Q: The target is a response regulator from Legionella longbeachae, possibly just one domain of it: MSLQFDRKNRNSTEENIVLSKNTSFAELRILIVDDNPDIIDSLSMLLRCWDVKVQAFNNGTSALTALDEFYPHIVLLDMGIPDIDGCNVAEKIRQNLQYASIKLVALTGWNQETDRVKSKASGFNEHLAKPVDISDLCKLLNKLIIE

The starting nanobody, numbered sequentially along its chain, is: QVQLVESGGGPVEAGGSLRLSCAASGRTYRNQAFAWFRQAPGKEREFLSVLRWSSGTTSIADSVKGRFTMSRDPAKITVYLQMNGLKPEDTAVYYCAAIFFPPPPGVVEEDFVNDWGQGTQVTVSS

Predicted starting complex, target first:
Amino acid sequence: MSLQFDRKNRNSTEENIVLSKNTSFAELRILIVDDNPDIIDSLSMLLRCWDVKVQAFNNGTSALTALDEFYPHIVLLDMGIPDIDGCNVAEKIRQNLQYASIKLVALTGWNQETDRVKSKASGFNEHLAKPVDISDLCKLLNKLIIE
Amino acid sequence: QVQLVESGGGPVEAGGSLRLSCAASGRTYRNQAFAWFRQAPGKEREFLSVLRWSSGTTSIADSVKGRFTMSRDPAKITVYLQMNGLKPEDTAVYYCAAIFFPPPPGVVEEDFVNDWGQGTQVTVSS
Repeated sequence: MSLQFDRKNRNSTEENIVLSKNTSFAELRILIVDDNPDIIDSLSMLLRCWDVKVQAFNNGTSALTALDEFYPHIVLLDMGIPDIDGCNVAEKIRQNLQYASIKLVALTGWNQETDRVKSKASGFNEHLAKPVDISDLCKLLNKLIIE
Repeated sequence: QVQLVESGGGPVEAGGSLRLSCAASGRTYRNQAFAWFRQAPGKEREFLSVLRWSSGTTSIADSVKGRFTMSRDPAKITVYLQMNGLKPEDTAVYYCAAIFFPPPPGVVEEDFVNDWGQGTQVTVSS
């Protein structure tokens, strides 16, 4: 009743795990964290048109929980999320060494040079001003996936 | 990660032709565009042509329009630059470029380039 099917199921699971671990930027994964649903919808649709894997969350807690399962290459993180300050989210990500390779991009509003110093100290790699210009986004993403 | 290898450069007499090749390797499947640039001695790098991979459509810089043509071989992930009617001012190092996220239509700024090849020298004698 049982024994032959268990072996086949194991082999299928092992192949899925190997394929998942061998993906590089061939399956680029981007996580979006922004409490504005228009931003989530527009960026998600744009990135998916380019065959990017996208998950989006409207709060920092859900985003942090998703990291282990999704393991994004790039996180686009709104600085003004209401539940957890974007800098605190970045700091939590950087405190966990398994996420050291994640590229963090701050989505910032109207900010001065002091805000860029604060965000870099929190572990952000790059910044994009809102409203997000598609040309600037593409240039930034092309820069980030080299590494 | 993408590696780009240009070939087909070399010396050529004015009025002659060359075909440059750029072979892409690594995880290039998702690149949306490839481009050719050149850099003459003492000058800034100049955009020549871009090919959008999915459609095969191309754009050519005005400076070489009618003489240069870009094409692709989808089976090999290879792009070509056919250069006809070569002139001494075409003497330059020619670079292949890969672009993962697509540029806007028209001339491609270098800031869009994800990866560069090492370049191949073209020398056109009078």

A: All structures and outcomes here are predicted, and none rests on a binding measurement.

Q: What happens with isoleucine in place of the binder's Phe101? This CDR3 ring lies against target Leu28, Trp50, Val52, Cys138, Leu141, Asn142 and Ile145, and its backbone hydrogen-bonds to Asn142.

A: Predicted affinity falls sharply, and the binder has no reliable placement. Isoleucine is also hydrophobic, but its shorter, branched shape probably cannot fill this broad pocket.

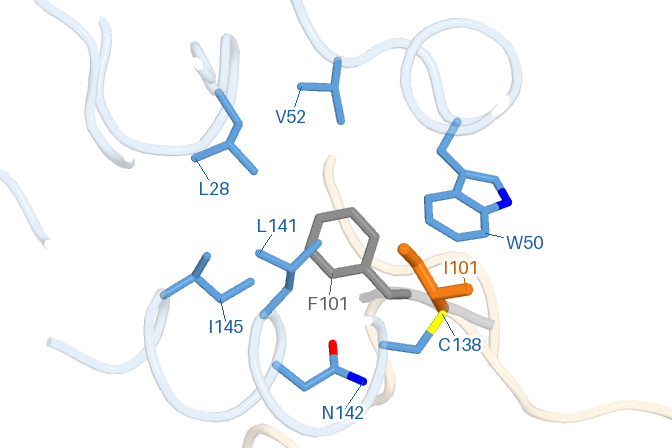
Isoleucine (orange) in place of Phe101 (gray), overlaid on the earlier pose, among target residues (blue) including Trp50, Cys138 and Leu141. These views use one predicted model apiece and draw its polar contacts as dashes; some don't hold up in repeat predictions, and the text doesn't count them.

Q: And isoleucine in place of Thr28 with valine in place of Asn114? In CDR1, Thr28 has no consistent target contact; in CDR3, Asn114 touches target Asn142 and hydrogen-bonds to its backbone.

A: The pair is computed to be favorable and becomes the running best. The binder repositions, with Ile28 against target Thr23 and Phe25 and forming backbone hydrogen bonds with Ser24 and Ala26. Val114 meets target Asn142 and Ile146, and binder residues 29 to 31 engage too. Added nonpolar contact may help, though neither mutation can be credited alone.

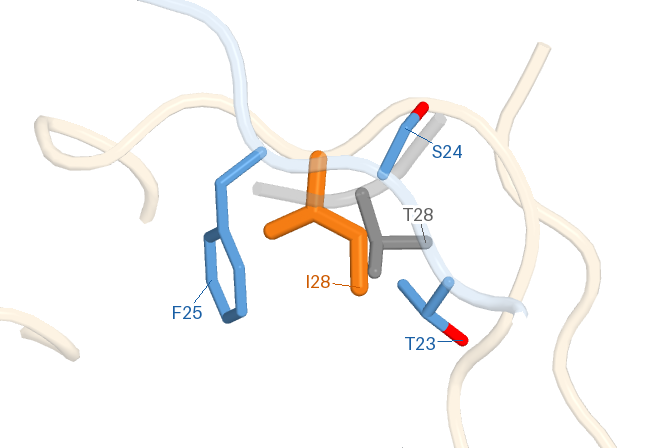
Isoleucine in place of Thr28, on the new pose, near target Thr23, Ser24 and Phe25.

Q: Asp111 in CDR3 forms a salt bridge with target Lys139. What does glycine in its place do?

A: Predicted affinity is essentially unchanged, so the running best stands. Glycine only grazes the lysine, suggesting that the salt bridge contributes little overall.

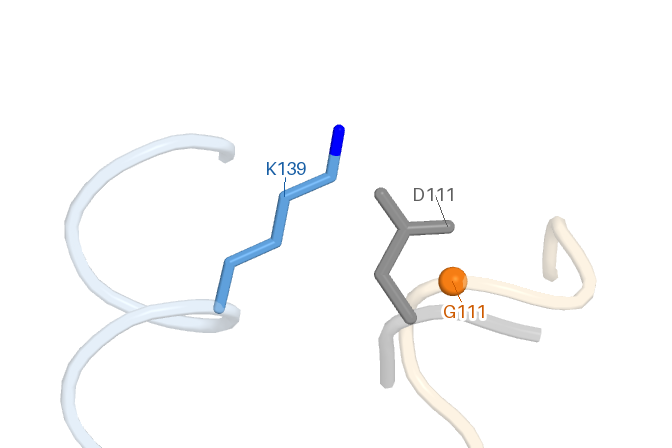
Glycine in place of Asp111, beside target Lys139.

Q: What about leucine in place of that same Asp111, the partner of target Lys139?

A: Predicted affinity falls, and aspartate stays. Leu111 makes no lasting contact, the binder moves, and its Phe112 loses a backbone hydrogen bond to target Asn142. Since glycine is tolerated, the likelier problem is nonpolar bulk here, more than the missing charge.

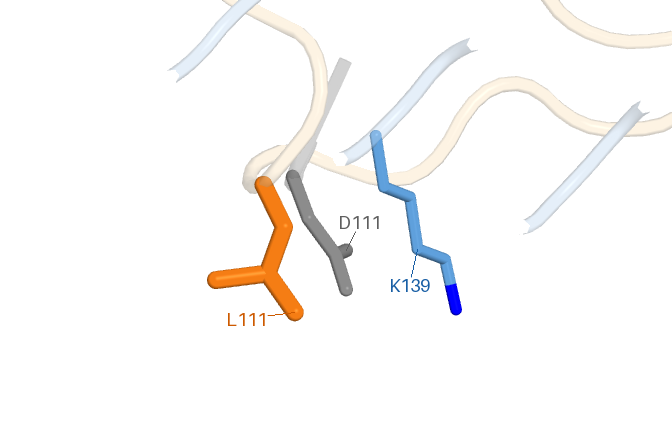
Leucine in place of Asp111, with target Lys139.

Q: Ile99 in CDR3 only brushes target Asn142. How does threonine in its place fare?

A: It is computed to be strongly unfavorable, leaving no dependable pose. So light a contact does not explain this; Ile99 may support the loop's shape.

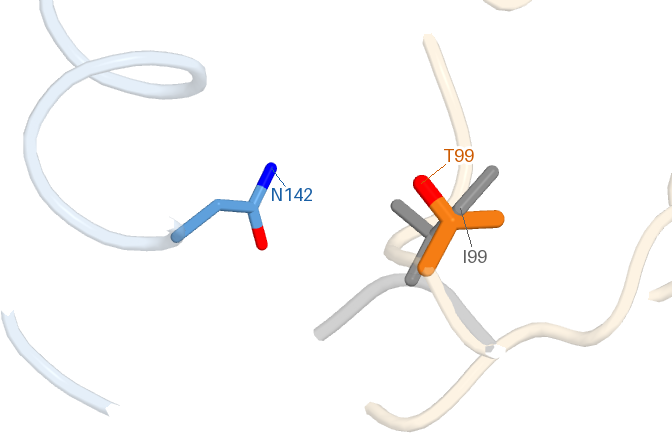
Threonine in place of Ile99, overlaid on the earlier pose near target Asn142.

Q: Take isoleucine in place of Phe100 and leucine in place of Pro102, both in CDR3. Phe100 touches target Ile145 and makes a backbone hydrogen bond to Asn142, while Pro102 skims Trp50 and Cys138.

A: Predicted affinity rises, and both mutations enter the running best. The new residues keep the same contacts. The binder's Pro103 now reaches target Cys138, while its Arg30 loses a salt bridge to target Glu27. The loop may seat better, but this design cannot separate the two effects.

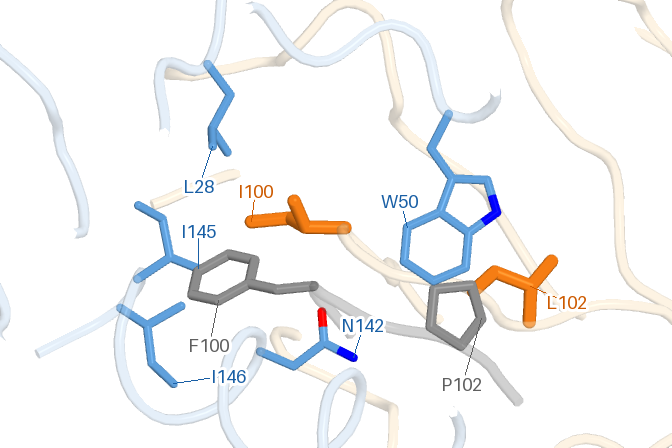
Isoleucine in place of Phe100 and leucine in place of Pro102, with target Trp50, Asn142 and Ile145.

Q: What comes of aspartate in place of Tyr29, a CDR1 residue resting on target Ala26 and Leu28?

A: Predicted affinity holds about level, and tyrosine is retained. In a rearranged pose, Asp29 touches target Phe25 and hydrogen-bonds to its backbone, and binder Arg30 pairs with target Asp51. Backbone bonds to target Ala26 disappear, so gains and losses plausibly cancel.

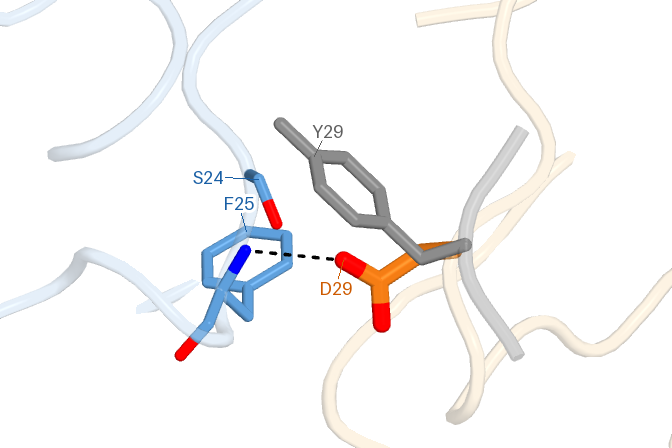
Aspartate in place of Tyr29, on the new pose, by target Ser24 and Phe25.

Q: How about isoleucine in place of Pro104, which lightly touches target Trp50 and Ile134 from CDR3?

A: There is a steep fall in predicted affinity, with no trustworthy pose. The contacts offer little explanation, but proline restricts the backbone and may hold a turn the loop needs.

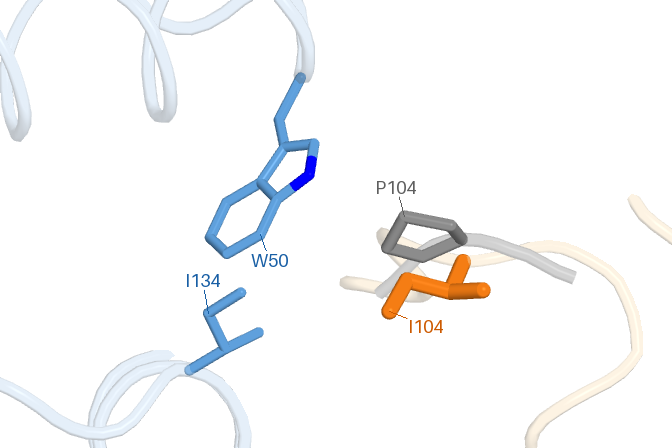
Isoleucine in place of Pro104, near target Trp50 and Ile134.

Q: Consider tryptophan in place of Phe101 with lysine in place of Phe112. The first ring fills the pocket around target Trp50, and the second lies on target Cys138 and Lys139, with a backbone hydrogen bond to Asn142.

A: Together they are computed to be highly unfavorable, and the binder's position becomes uncertain. Tryptophan may be too large, or the new lysine may be repelled by target Lys139; either could be responsible.

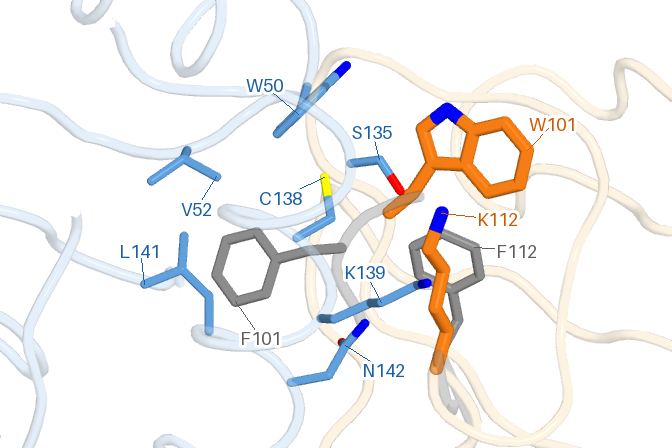
Tryptophan in place of Phe101 and lysine in place of Phe112, overlaid on the earlier pose with target Trp50, Cys138 and Lys139.

Q: And glutamine in place of Arg52 with leucine in place of Phe101? Arg52, in CDR2, grazes target Trp50, while Phe101 occupies its pocket, now also touching target Ile30.

A: Predicted affinity falls, so neither is kept. Gln52 makes no persistent contact. Leu101 retains target Leu28, Trp50, Cys138, Leu141 and the backbone bond, but no longer fits against Ile30 or Asn142. An underfilled pocket is plausible, though the glutamine may share the blame.

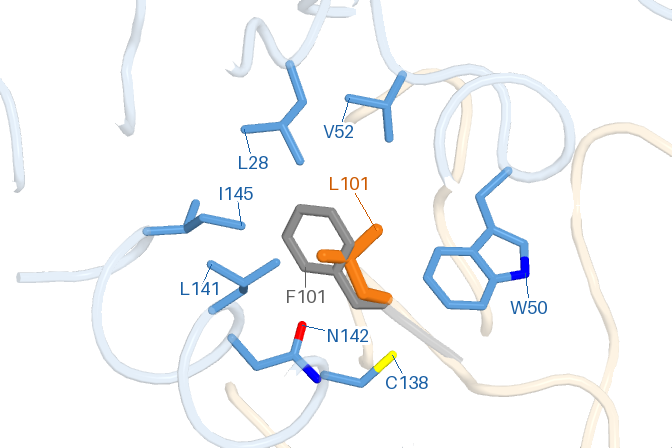
Leucine in place of Phe101, on the new pose, amid target Leu28, Trp50, Cys138 and Leu141.

Q: Arg30 in CDR1 shares a backbone hydrogen bond with target Ala26. What does leucine in its place give?

A: Predicted affinity hardly moves, and arginine remains. Leucine keeps that bond, which needs no particular side chain, and adds contact with target Phe25 and Glu27, apparently to little benefit.

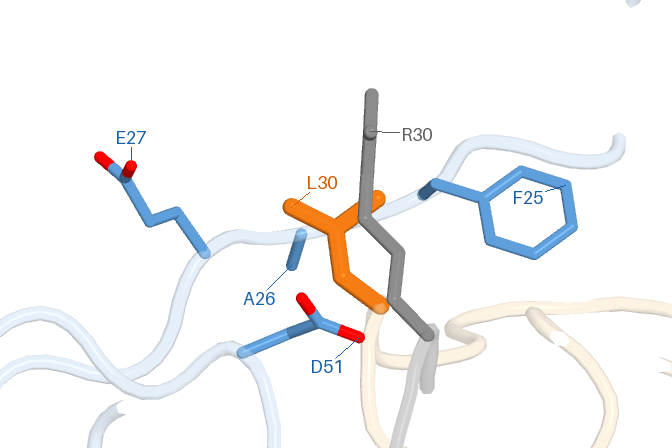
Leucine in place of Arg30, alongside target Phe25, Ala26 and Glu27.

Q: What about serine in place of Ile100, which touches target Ile145 and bonds through its backbone to Asn142?

A: Serine is computed to be very unfavorable, and no convincing pose emerges. A small polar side chain probably cannot cover the target's hydrophobic Ile145.

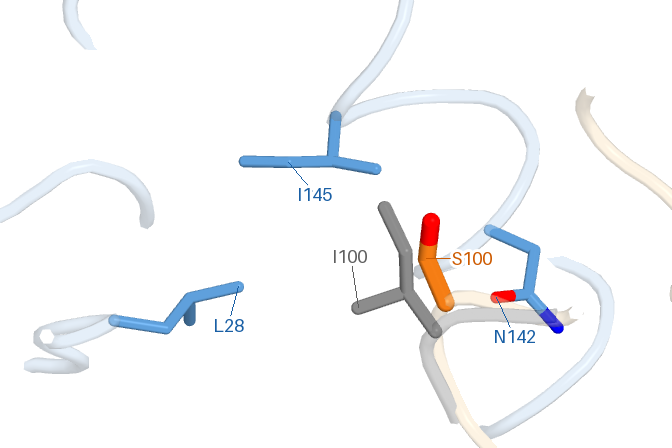
Serine in place of Ile100, overlaid on the earlier pose with target Leu28, Asn142 and Ile145.

Q: Suppose the design has tryptophan in place of both Asn31 and Phe101. Asn31, in CDR1, meets target Trp50 and Val52, next to the pocket holding Phe101.

A: Predicted affinity falls a long way, and the binder cannot be placed reliably. Both designs with Trp101 fare badly, hinting at crowding, but each carries a second mutation.

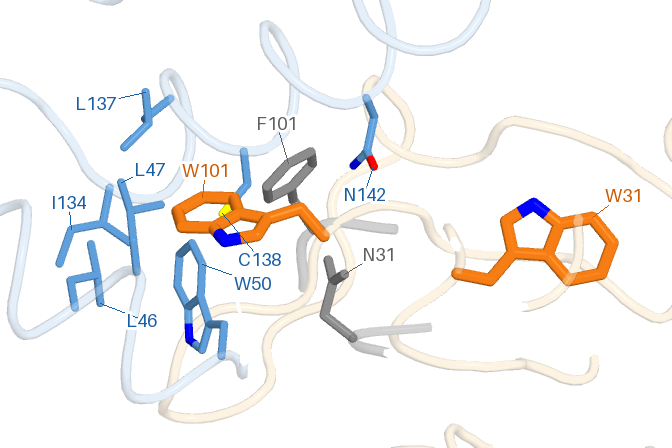
Tryptophan in place of Asn31 and Phe101, overlaid on the earlier pose near target Trp50, Ile134 and Cys138.

Q: And asparagine alone in place of Phe101, the ring contacting target Leu28, Trp50, Cys138 and Leu141?

A: This is computed to be severely unfavorable, again without a credible pose. A small polar amide would likely leave the pocket unfilled and pay to shed its water.

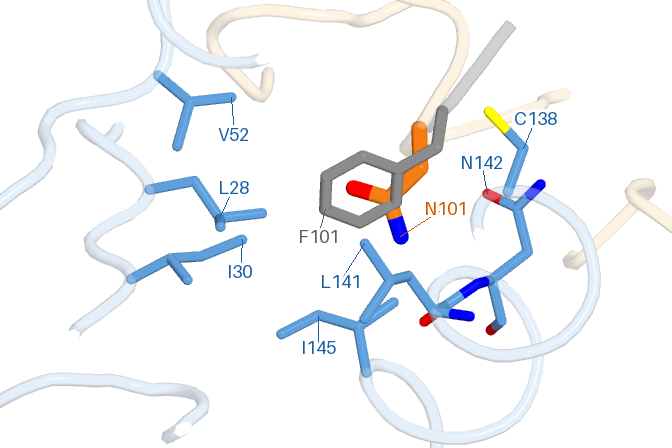
Asparagine in place of Phe101, overlaid on the earlier pose among target Leu28, Cys138 and Leu141.

Q: Arg27 in CDR1 has no regular contact with the target. What happens with leucine in its place?

A: Predicted affinity rises, making this the running best. Leu27 only brushes target Ser24 and Ala26, but the binder's neighboring Gly26 gains a backbone hydrogen bond with target Asn22. The benefit may be indirect, letting the two backbones align.

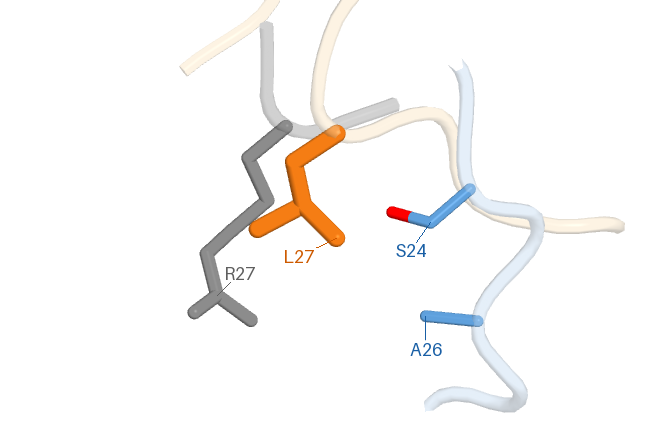
Leucine in place of Arg27, near target Ser24 and Ala26.

Q: What about restoring phenylalanine in place of Ile100, which sits against target Ile145 with its backbone bonded to Asn142?

A: Predicted affinity falls steeply, so isoleucine stays. Phenylalanine makes the same contacts, which therefore do not explain the loss. Nearby, binder Phe101 loses touch with target Ile74 and binder Leu102 gains a backbone bond to target Trp50, so the larger ring may reseat the loop. Ile100 appears to matter in this background.

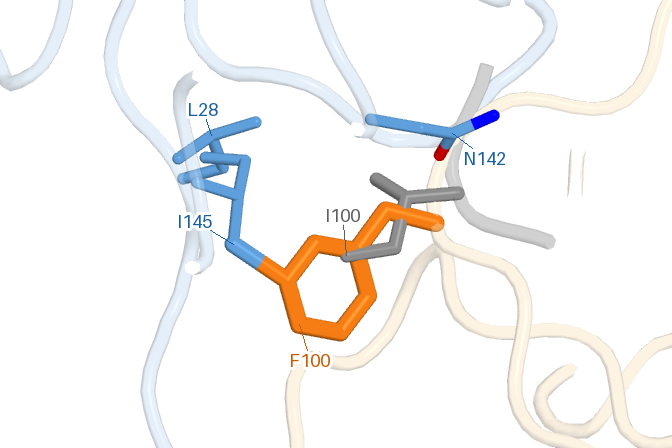
Phenylalanine in place of Ile100, with target Leu28, Asn142 and Ile145.

Q: How does proline in place of Asn31 fare, where the asparagine touches target Trp50 and Val52?

A: It is computed to be favorable and joins the running best. The binder resettles, bringing Pro31 and Arg30 against target Phe25, Phe101 against target Val52, and Pro103 against target Ser135. Binder Gly26 loses its backbone bonds to target Asn22 and Ser24. Proline may stiffen CDR1 in a shape that suits the aromatic ring.

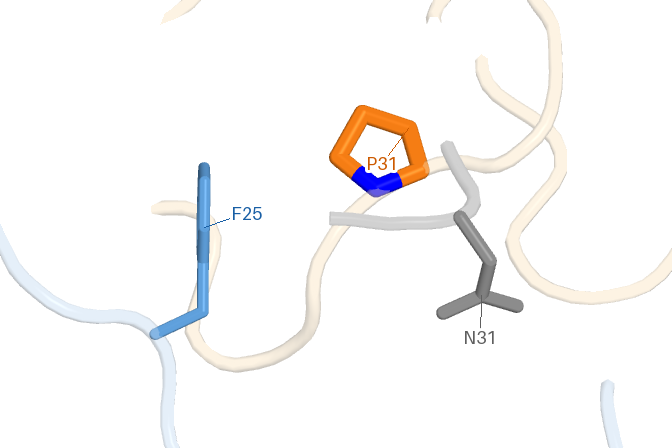
Proline in place of Asn31, on the new pose, beside target Phe25.

Q: Which design is best overall?

A: The one carrying Leu27, Ile28, Pro31, Ile100, Leu102 and Val114. Its predicted affinity is far above the start's, and its interface is modelled with confidence: QVQLVESGGGPVEAGGSLRLSCAASGLIYRPQAFAWFRQAPGKEREFLSVLRWSSGTTSIADSVKGRFTMSRDPAKITVYLQMNGLKPEDTAVYYCAAIIFLPPPGVVEEDFVVDWGQGTQVTVSS

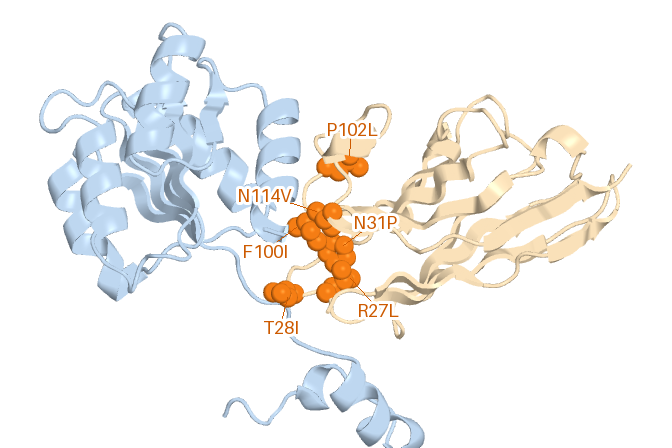
The final complex, with the target pale blue, the binder pale orange and the changed side chains as orange spheres.

Q: What does this target want from a binder?

A: The predictions favor phenylalanine at binder position 101, filling the pocket of target Leu28, Trp50, Val52, Cys138 and Leu141. Every design replacing it fares worse. Beside it, they favor isoleucine at 100 against target Ile145, over serine or phenylalanine. Binder residues 100, 101 and 112 all hydrogen-bond through their backbones to target Asn142.

Along the same target helix, the best design sets Pro103 against Ile134, Ser135 and Cys138, Phe112 against Cys138 and Lys139, and Val114 against Ile146, though none is tested alone. Binder Glu109 pairs with target Lys139, while position 111 tolerates aspartate or glycine but not leucine.

In CDR1, the predictions favor leucine at 27 and proline at 31, with Ile28 bonded by its backbone to target Ala26 and Pro31 against target Phe25. Positions 29 and 30 accept the substitutions tried. They argue against small polar residues at 99 to 101 and against disturbing Ile99 or Pro104, which hardly touch the target yet probably shape CDR3.